Student: What surface of the target does this binder cover? The target is a WSC domain-containing protein from Apiospora, possibly just one domain of it, and the binder is an 80-residue minibinder.

Target sequence: MFKSQALIALAAIGSATLAFAAERSIGCFPSPDVQGFVDQGPNVFQSVGLCHSECETAGFPAFALNGTSCGCAQLDNVPGAEHEVDAAHCDTPCPGFASEKCGGKGGFVSVYTI

Starting binder: QYTKEDEQKLKEVLEEMASDPKQRKYAEHGLKELPYQKRKHPNDPSAYIRPMVEALLAADKELGILNPEQKAALEALLAQ

Predicted structure:
Amino acid sequence: MFKSQALIALAAIGSATLAFAAERSIGCFPSPDVQGFVDQGPNVFQSVGLCHSECETAGFPAFALNGTSCGCAQLDNVPGAEHEVDAAHCDTPCPGFASEKCGGKGGFVSVYTI
Amino acid sequence: QYTKEDEQKLKEVLEEMASDPKQRKYAEHGLKELPYQKRKHPNDPSAYIRPMVEALLAADKELGILNPEQKAALEALLAQ
Repeated sequence: MFKSQALIALAAIGSATLAFAAERSIGCFPSPDVQGFVDQGPNVFQSVGLCHSECETAGFPAFALNGTSCGCAQLDNVPGAEHEVDAAHCDTPCPGFASEKCGGKGGFVSVYTI
Repeated sequence: QYTKEDEQKLKEVLEEMASDPKQRKYAEHGLKELPYQKRKHPNDPSAYIRPMVEALLAADKELGILNPEQKAALEALLAQ
């Protein structure tokens, strides 16, 4: 028992990997419920990764996508879960990374946190 | 399915595009996206090579952004 402190205190090593660098999907939302996002301008290759990078660099913890558009926001502007709609509404492939979705036609927005 | 060599081929196309002022803006995203995707999927190029190639070929269809050699290289990646 004299060594109990030693093993615990340092168990944390594993040094957290950068796997957490990935954004976290909040969900799909109707565009009227996504307010207060700062437009980053369109990009013909918009992607989750690009919008993540731009918003992180600008100092925002959240971002949202629709087609070629990317918006950045504070956490207070992330829509509440009661506004979430089925993910099928956000079916627009990201023009810069087609296996991910960048919102949907008809006014749907994909929202993430960093 | 996709290997490190395949990733290098995609990177070389993007770097060639970036060296040409007319194509540079179309390469900037891919040159940022590739290291991001590699960090996200460090041992699985198959998770990101095809979607990135598809995006470039789709943009070429709409905007004519690739020269014939670049297009052929990307089509070869997609066909395997």

Tutor: The binder lays its second and third helices across the target's loop residues Phe45, Ser47, Gly96 and Phe97, and the helical Gly49 and Leu50. The target's Glu23 and Glu100 add negative charge to that surface. All the structures and binding outcomes we discuss are computed, not measured.

Student: What happens in the first round, with leucine in place of the binder's Lys40 and methionine in place of its Tyr48?

Tutor: The variant ranks far lower than the starting design. Lys40, on helix 2, forms salt bridges with the target's Glu23 and Glu100, while Tyr48, on helix 3, rests against the target's Phe97. Losing the charge or the ring could be responsible, but the variant has no reliable pose, and the two changes cannot be separated.

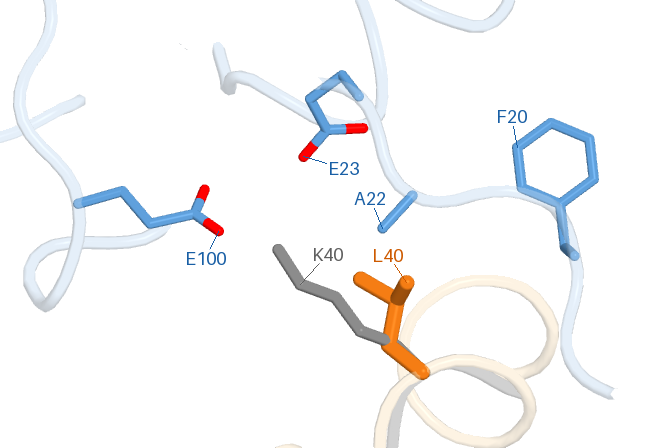
Leucine in place of Lys40 near the target's Glu23 and Glu100, with the old side chain gray, the new one orange and target residues blue. In every panel, a dashed line is a polar contact in that particular model; the text follows the consensus of the predictions, so the two can differ.

Student: And arginine in place of the binder's Gln37?

Tutor: Predicted affinity falls sharply. Gln37, on helix 2, lies against the target's Phe97. Arginine is longer and positively charged, but its contacts cannot be read from the uncertain model, so the drop is unexplained.

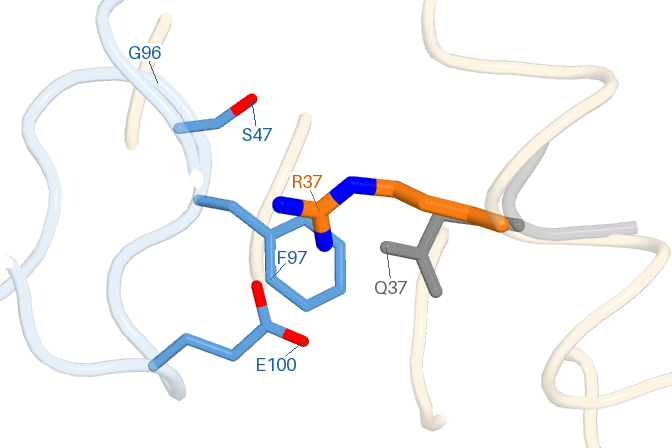
Arginine in place of Gln37, laid onto the earlier pose, with the target's Ser47, Phe97 and Glu100.

Student: What about threonine in place of Tyr36 and histidine in place of Pro51 in the binder?

Tutor: Computed binding goes down a long way. Tyr36, on helix 2, hydrogen-bonds to the target's Glu23 and covers its Gly49; Pro51, on helix 3, touches the target's Phe97 and Ser99. No dependable pose emerges. Threonine may be too short or histidine too bulky, or both.

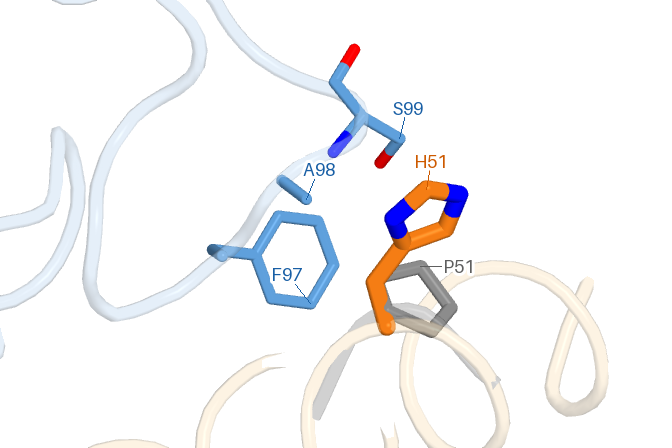
Histidine in place of Pro51, laid onto the earlier pose, beside the target's Phe97, Ala98 and Ser99.

Student: How does aspartate in place of the binder's Glu33 fare?

Tutor: It ranks far lower. Glu33, on helix 2, hydrogen-bonds to the target's Ser47 and touches its Phe97, though it sits near the like-charged Glu100. Aspartate keeps the charge with one carbon less. Its placement is uncertain, so I can only suggest that this version of the binder needs the longer reach.

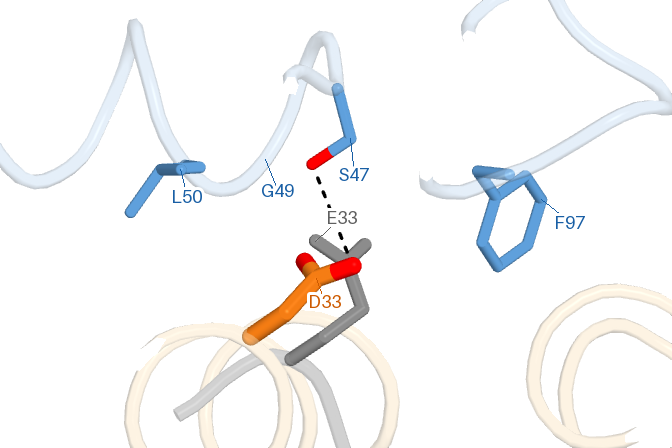
Aspartate in place of Glu33, with the target's Ser47, Gly49, Leu50 and Phe97.

Student: Suppose the binder has threonine in place of Glu33 and asparagine in place of Gln37?

Tutor: Predicted affinity is lower. Both original residues touch the target's Phe97, and both replacements are shorter. Removing the negative charge near the target's Glu100 may not make up for that, although there is no trustworthy pose to check.

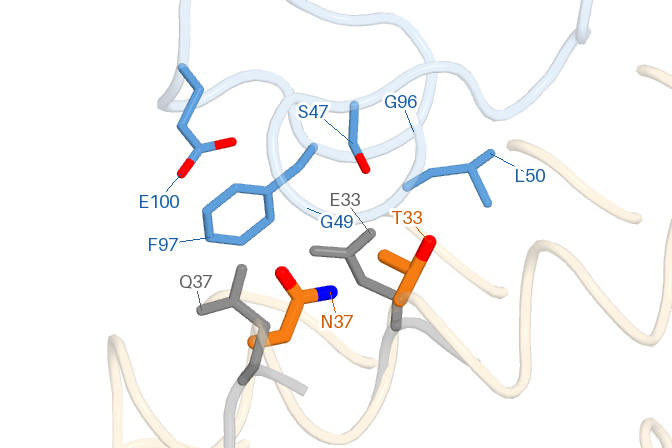
Threonine in place of Glu33 and asparagine in place of Gln37, with the target's Ser47, Phe97 and Glu100.

Student: What does glutamate in place of the binder's Lys40 do?

Tutor: That substitution is expected to reduce affinity greatly. It puts a negative charge where lysine pairs with the target's Glu23 and Glu100. The new arrangement is unresolved, but losing the positive charge is a plausible cause that also fits the earlier leucine variant.

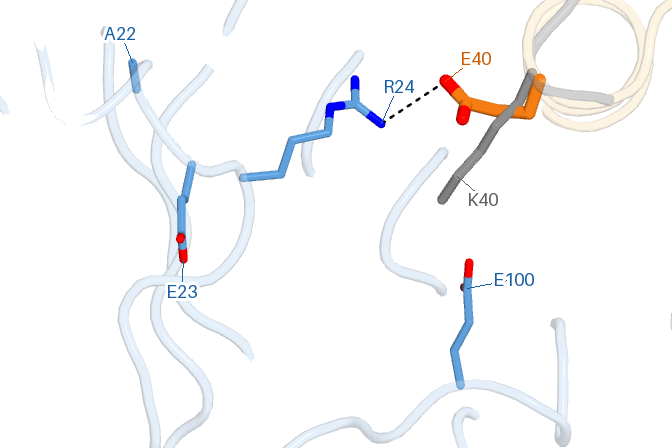
Glutamate in place of Lys40, near the target's Glu23, Arg24 and Glu100.

Student: And methionine in place of the binder's Pro51?

Tutor: Predicted affinity is much lower. Proline's compact ring sits against the target's Phe97 and Ser99, and a long, flexible chain may fit poorly there. That remains an inference, since the variant cannot be placed with confidence.

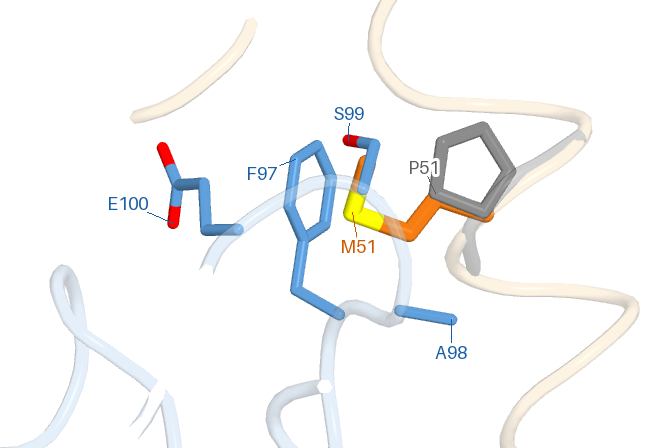
Methionine in place of Pro51, laid onto the earlier pose, with the target's Phe97, Ser99 and Glu100.

Student: What if the binder takes lysine in place of Glu33 and leucine in place of Pro51?

Tutor: Computed binding goes down steeply, with no reliable pose. Lysine cannot accept a hydrogen bond from the target's Ser47 as glutamate can, and leucine is another larger residue beside the target's Phe97. Either could account for it.

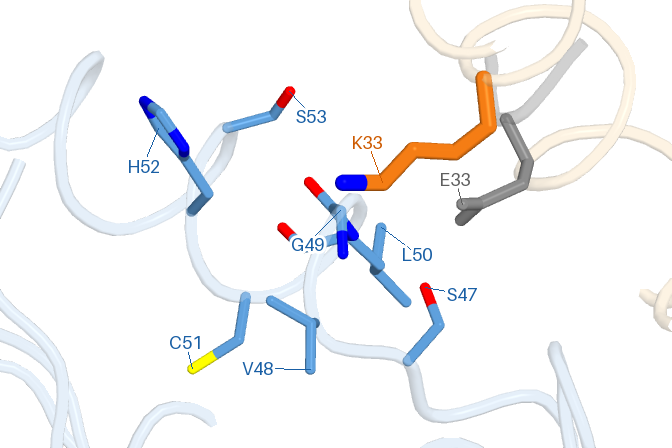
Lysine in place of Glu33, laid onto the earlier pose, with the target's Ser47, Gly49 and Leu50.

Student: How about lysine in place of Gln23 and glutamine in place of His29, both on the binder's helix 2?

Tutor: The pair ranks lower, so the starting design is still the best design so far. Gln23 has no lasting contact with the target. His29 hydrogen-bonds to the target's Ser47 and Phe45 backbone, and packs against Phe45, Leu50 and Gly96. Disturbing that cluster may matter, but the pose is uncertain and neither substitution is isolated.

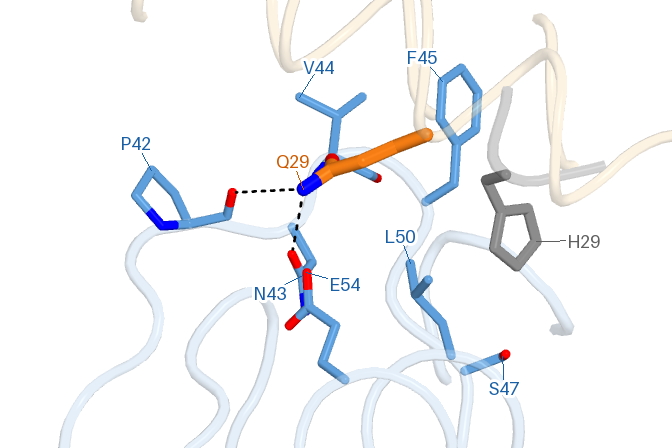
Glutamine in place of His29, with the target's Asn43, Phe45, Ser47 and Leu50.

Student: What comes of methionine in place of the binder's Gly30 together with arginine in place of Gln37?

Tutor: Predicted affinity rises sharply, and this becomes the best design so far. Gly30, on helix 2, has no steady target contact, whereas Met30 packs against the target's Phe45. Arg37 keeps the contact with the target's Phe97 and adds a salt bridge to its Glu100. The binder's His29 trades the target's Phe45 and Ser47 for Asn43, and the binder's Lys32 gains contact with the target's Leu50.

Arginine alone ranks far lower, so methionine makes the difference in this pairing, perhaps by filling a gap and steadying the helix. No variant shows what methionine does without arginine.

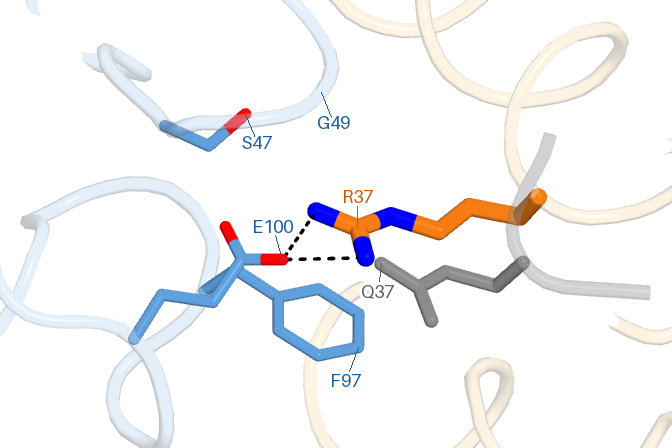
Arginine in place of Gln37, with the target's Ser47, Phe97 and Glu100.

Student: On that design, what about tyrosine in place of the binder's Lys32 and glutamate in place of its Pro51?

Tutor: Predicted affinity falls, so neither is kept. Tyr32 still touches the target's Leu50 but lacks lysine's salt bridge to Glu54. Glu51 only grazes the target's Phe97 and Ser99, where proline sits against Phe97. The pose also shifts: the binder's Lys25 and His29 meet the target's Phe45, while contacts with its Asn43 and Val44 are lost. I cannot assign the fall to one substitution.

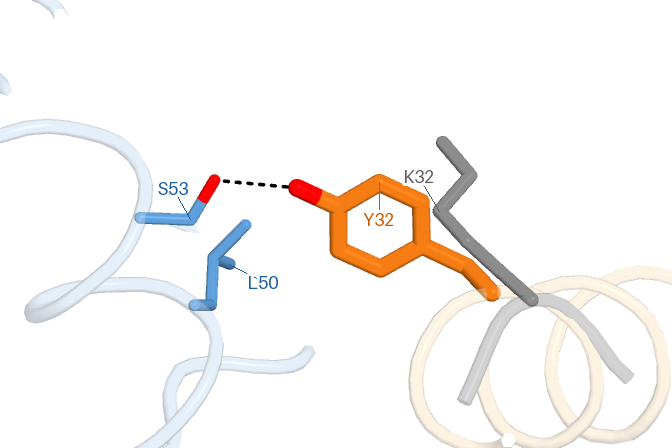
Tyrosine in place of Lys32 near the target's Leu50 and Ser53, with the old binder laid onto the new pose.

Student: And aspartate in place of Glu33, now in the binder carrying Met30 and Arg37?

Tutor: This time it ranks higher and is carried forward. Asp33 keeps the hydrogen bond to the target's Ser47, gains contact with its Leu50, and no longer sits close to its Glu100. The binder's Arg37 also gains a hydrogen bond to that serine. With these neighbors, the shorter acid probably fits better and meets less repulsion. The same substitution can have opposite outcomes in different settings.

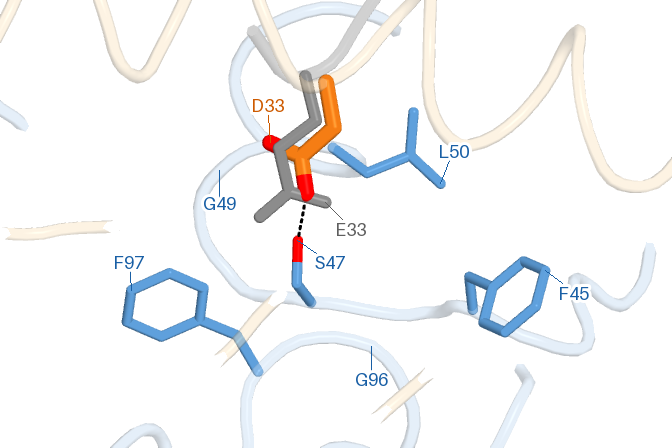
Aspartate in place of Glu33, with the target's Ser47, Gly49, Leu50 and Phe97.

Student: What follows from aspartate in place of the binder's Arg39?

Tutor: Computed binding goes down. Arg39, on helix 2, touches the target's Phe20 and forms a salt bridge with its Glu56. Asp39 contacts the target's Ala19 and Phe20 and hydrogen-bonds to the Phe20 backbone, but the salt bridge goes, as does the contact between the binder's Lys40 and that phenylalanine. The charge pair seems worth more than the new contacts, and arginine stays.

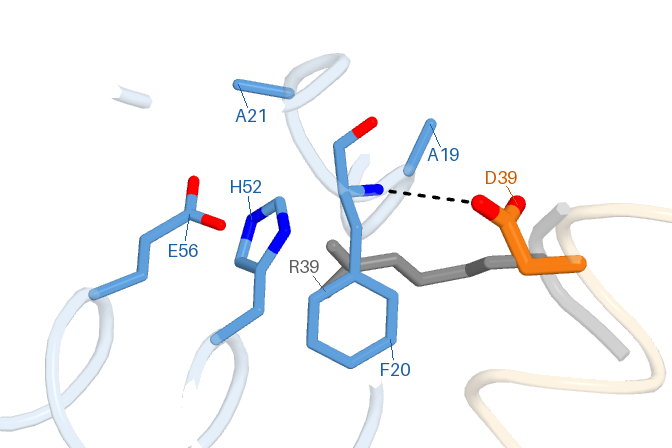
Aspartate in place of Arg39, with the target's Ala19, Phe20 and Glu56.

Student: And valine in place of the binder's Ala55?

Tutor: The variant ranks far lower. Both residues, on helix 3, touch the target's Phe45 and Gly96, so the contacts alone do not explain it. Valine's branched side chain may crowd a tight spot, and it is less suited to a helix than alanine.

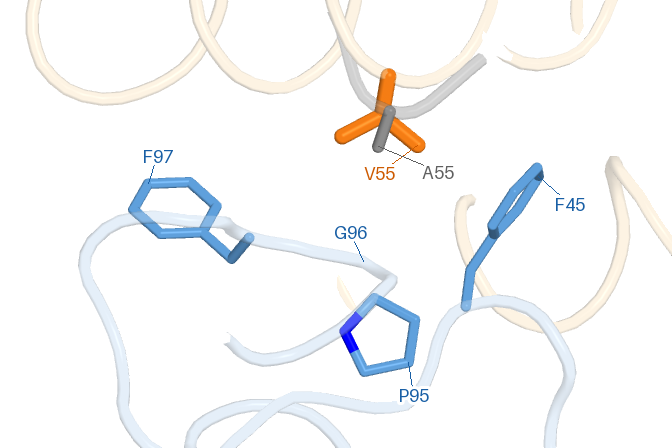
Valine in place of Ala55, with the target's Phe45, Pro95, Gly96 and Phe97.

Student: What about alanine in place of the binder's His29?

Tutor: That is expected to enhance affinity, and it joins the best design so far. Histidine's hydrogen bond and packing with the target's Asn43 go, but Ala29 touches the target's Phe45, and the binder's Asp33 gains contact with the target's Gly49. With Met30 present, a small residue may let the helix settle closer. The earlier glutamine variant has neither Met30 nor so small a side chain here.

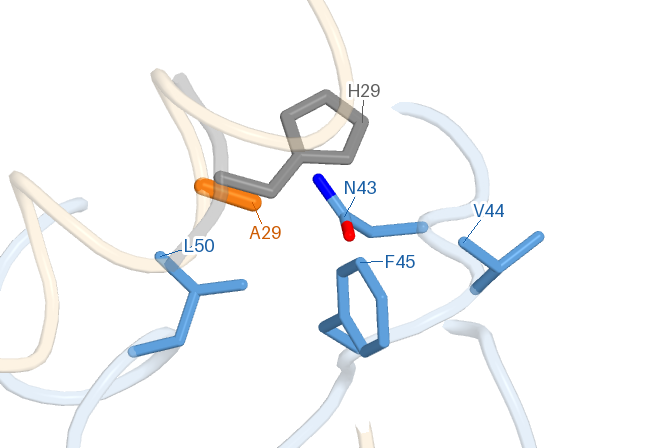
Alanine in place of His29, with the target's Asn43, Val44, Phe45 and Leu50.

Student: And lysine in place of the binder's Ser19?

Tutor: Predicted affinity is essentially unchanged. This position is on helix 1, and neither residue makes a steady contact with the target, so the added charge probably has nothing to pair with. Serine stays.

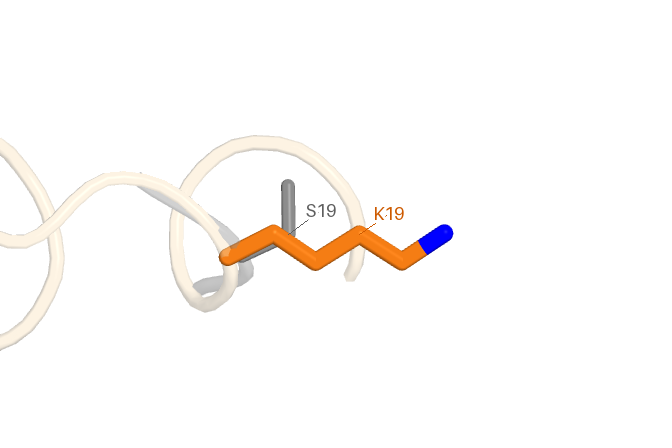
Lysine in place of Ser19, with no target residue close enough to be drawn.

Student: Which design is best overall?

Tutor: The one carrying Ala29, Met30, Asp33 and Arg37. It ranks far higher than the starting design, and its interface is confidently predicted.

Final binder: QYTKEDEQKLKEVLEEMASDPKQRKYAEAMLKDLPYRKRKHPNDPSAYIRPMVEALLAADKELGILNPEQKAALEALLAQ

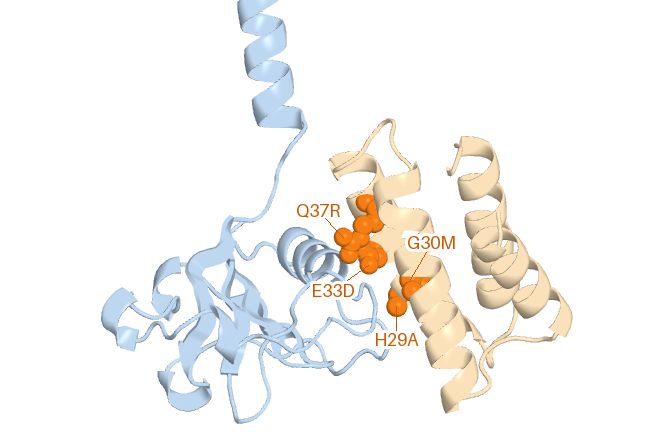
The whole final complex, with the target pale blue, the binder pale orange and the side chains that differ from the start as orange spheres.

Student: So what does this target want from a binder?

Tutor: The predictions favor largely nonpolar cover for its two central phenylalanines. The binder's Tyr26, Ala29, Met30, Ala55, Leu56, Ala59 and Ile65 surround the target's Phe45, while the binder's Arg37, Tyr48, Pro51 and Met52 meet Phe97. Several of these are never varied, so their support comes from the modelled structure alone.

The target's glutamates favor positive partners: the binder's Lys32 for Glu54, Arg37 for Glu100, Arg39 for Glu56 and Lys40 for Glu23. The binder's Asp33 and Arg37 hydrogen-bond to the target's Ser47, and the binder's Tyr36 to Glu23.

In the binder, the predictions favor keeping positions 51 and 55 compact, using alanine at 29 alongside Met30, and avoiding acids at 39 and 40. They also argue against introducing Arg37 or Asp33 alone: arginine is favored together with Met30, and aspartate once that pair is in place.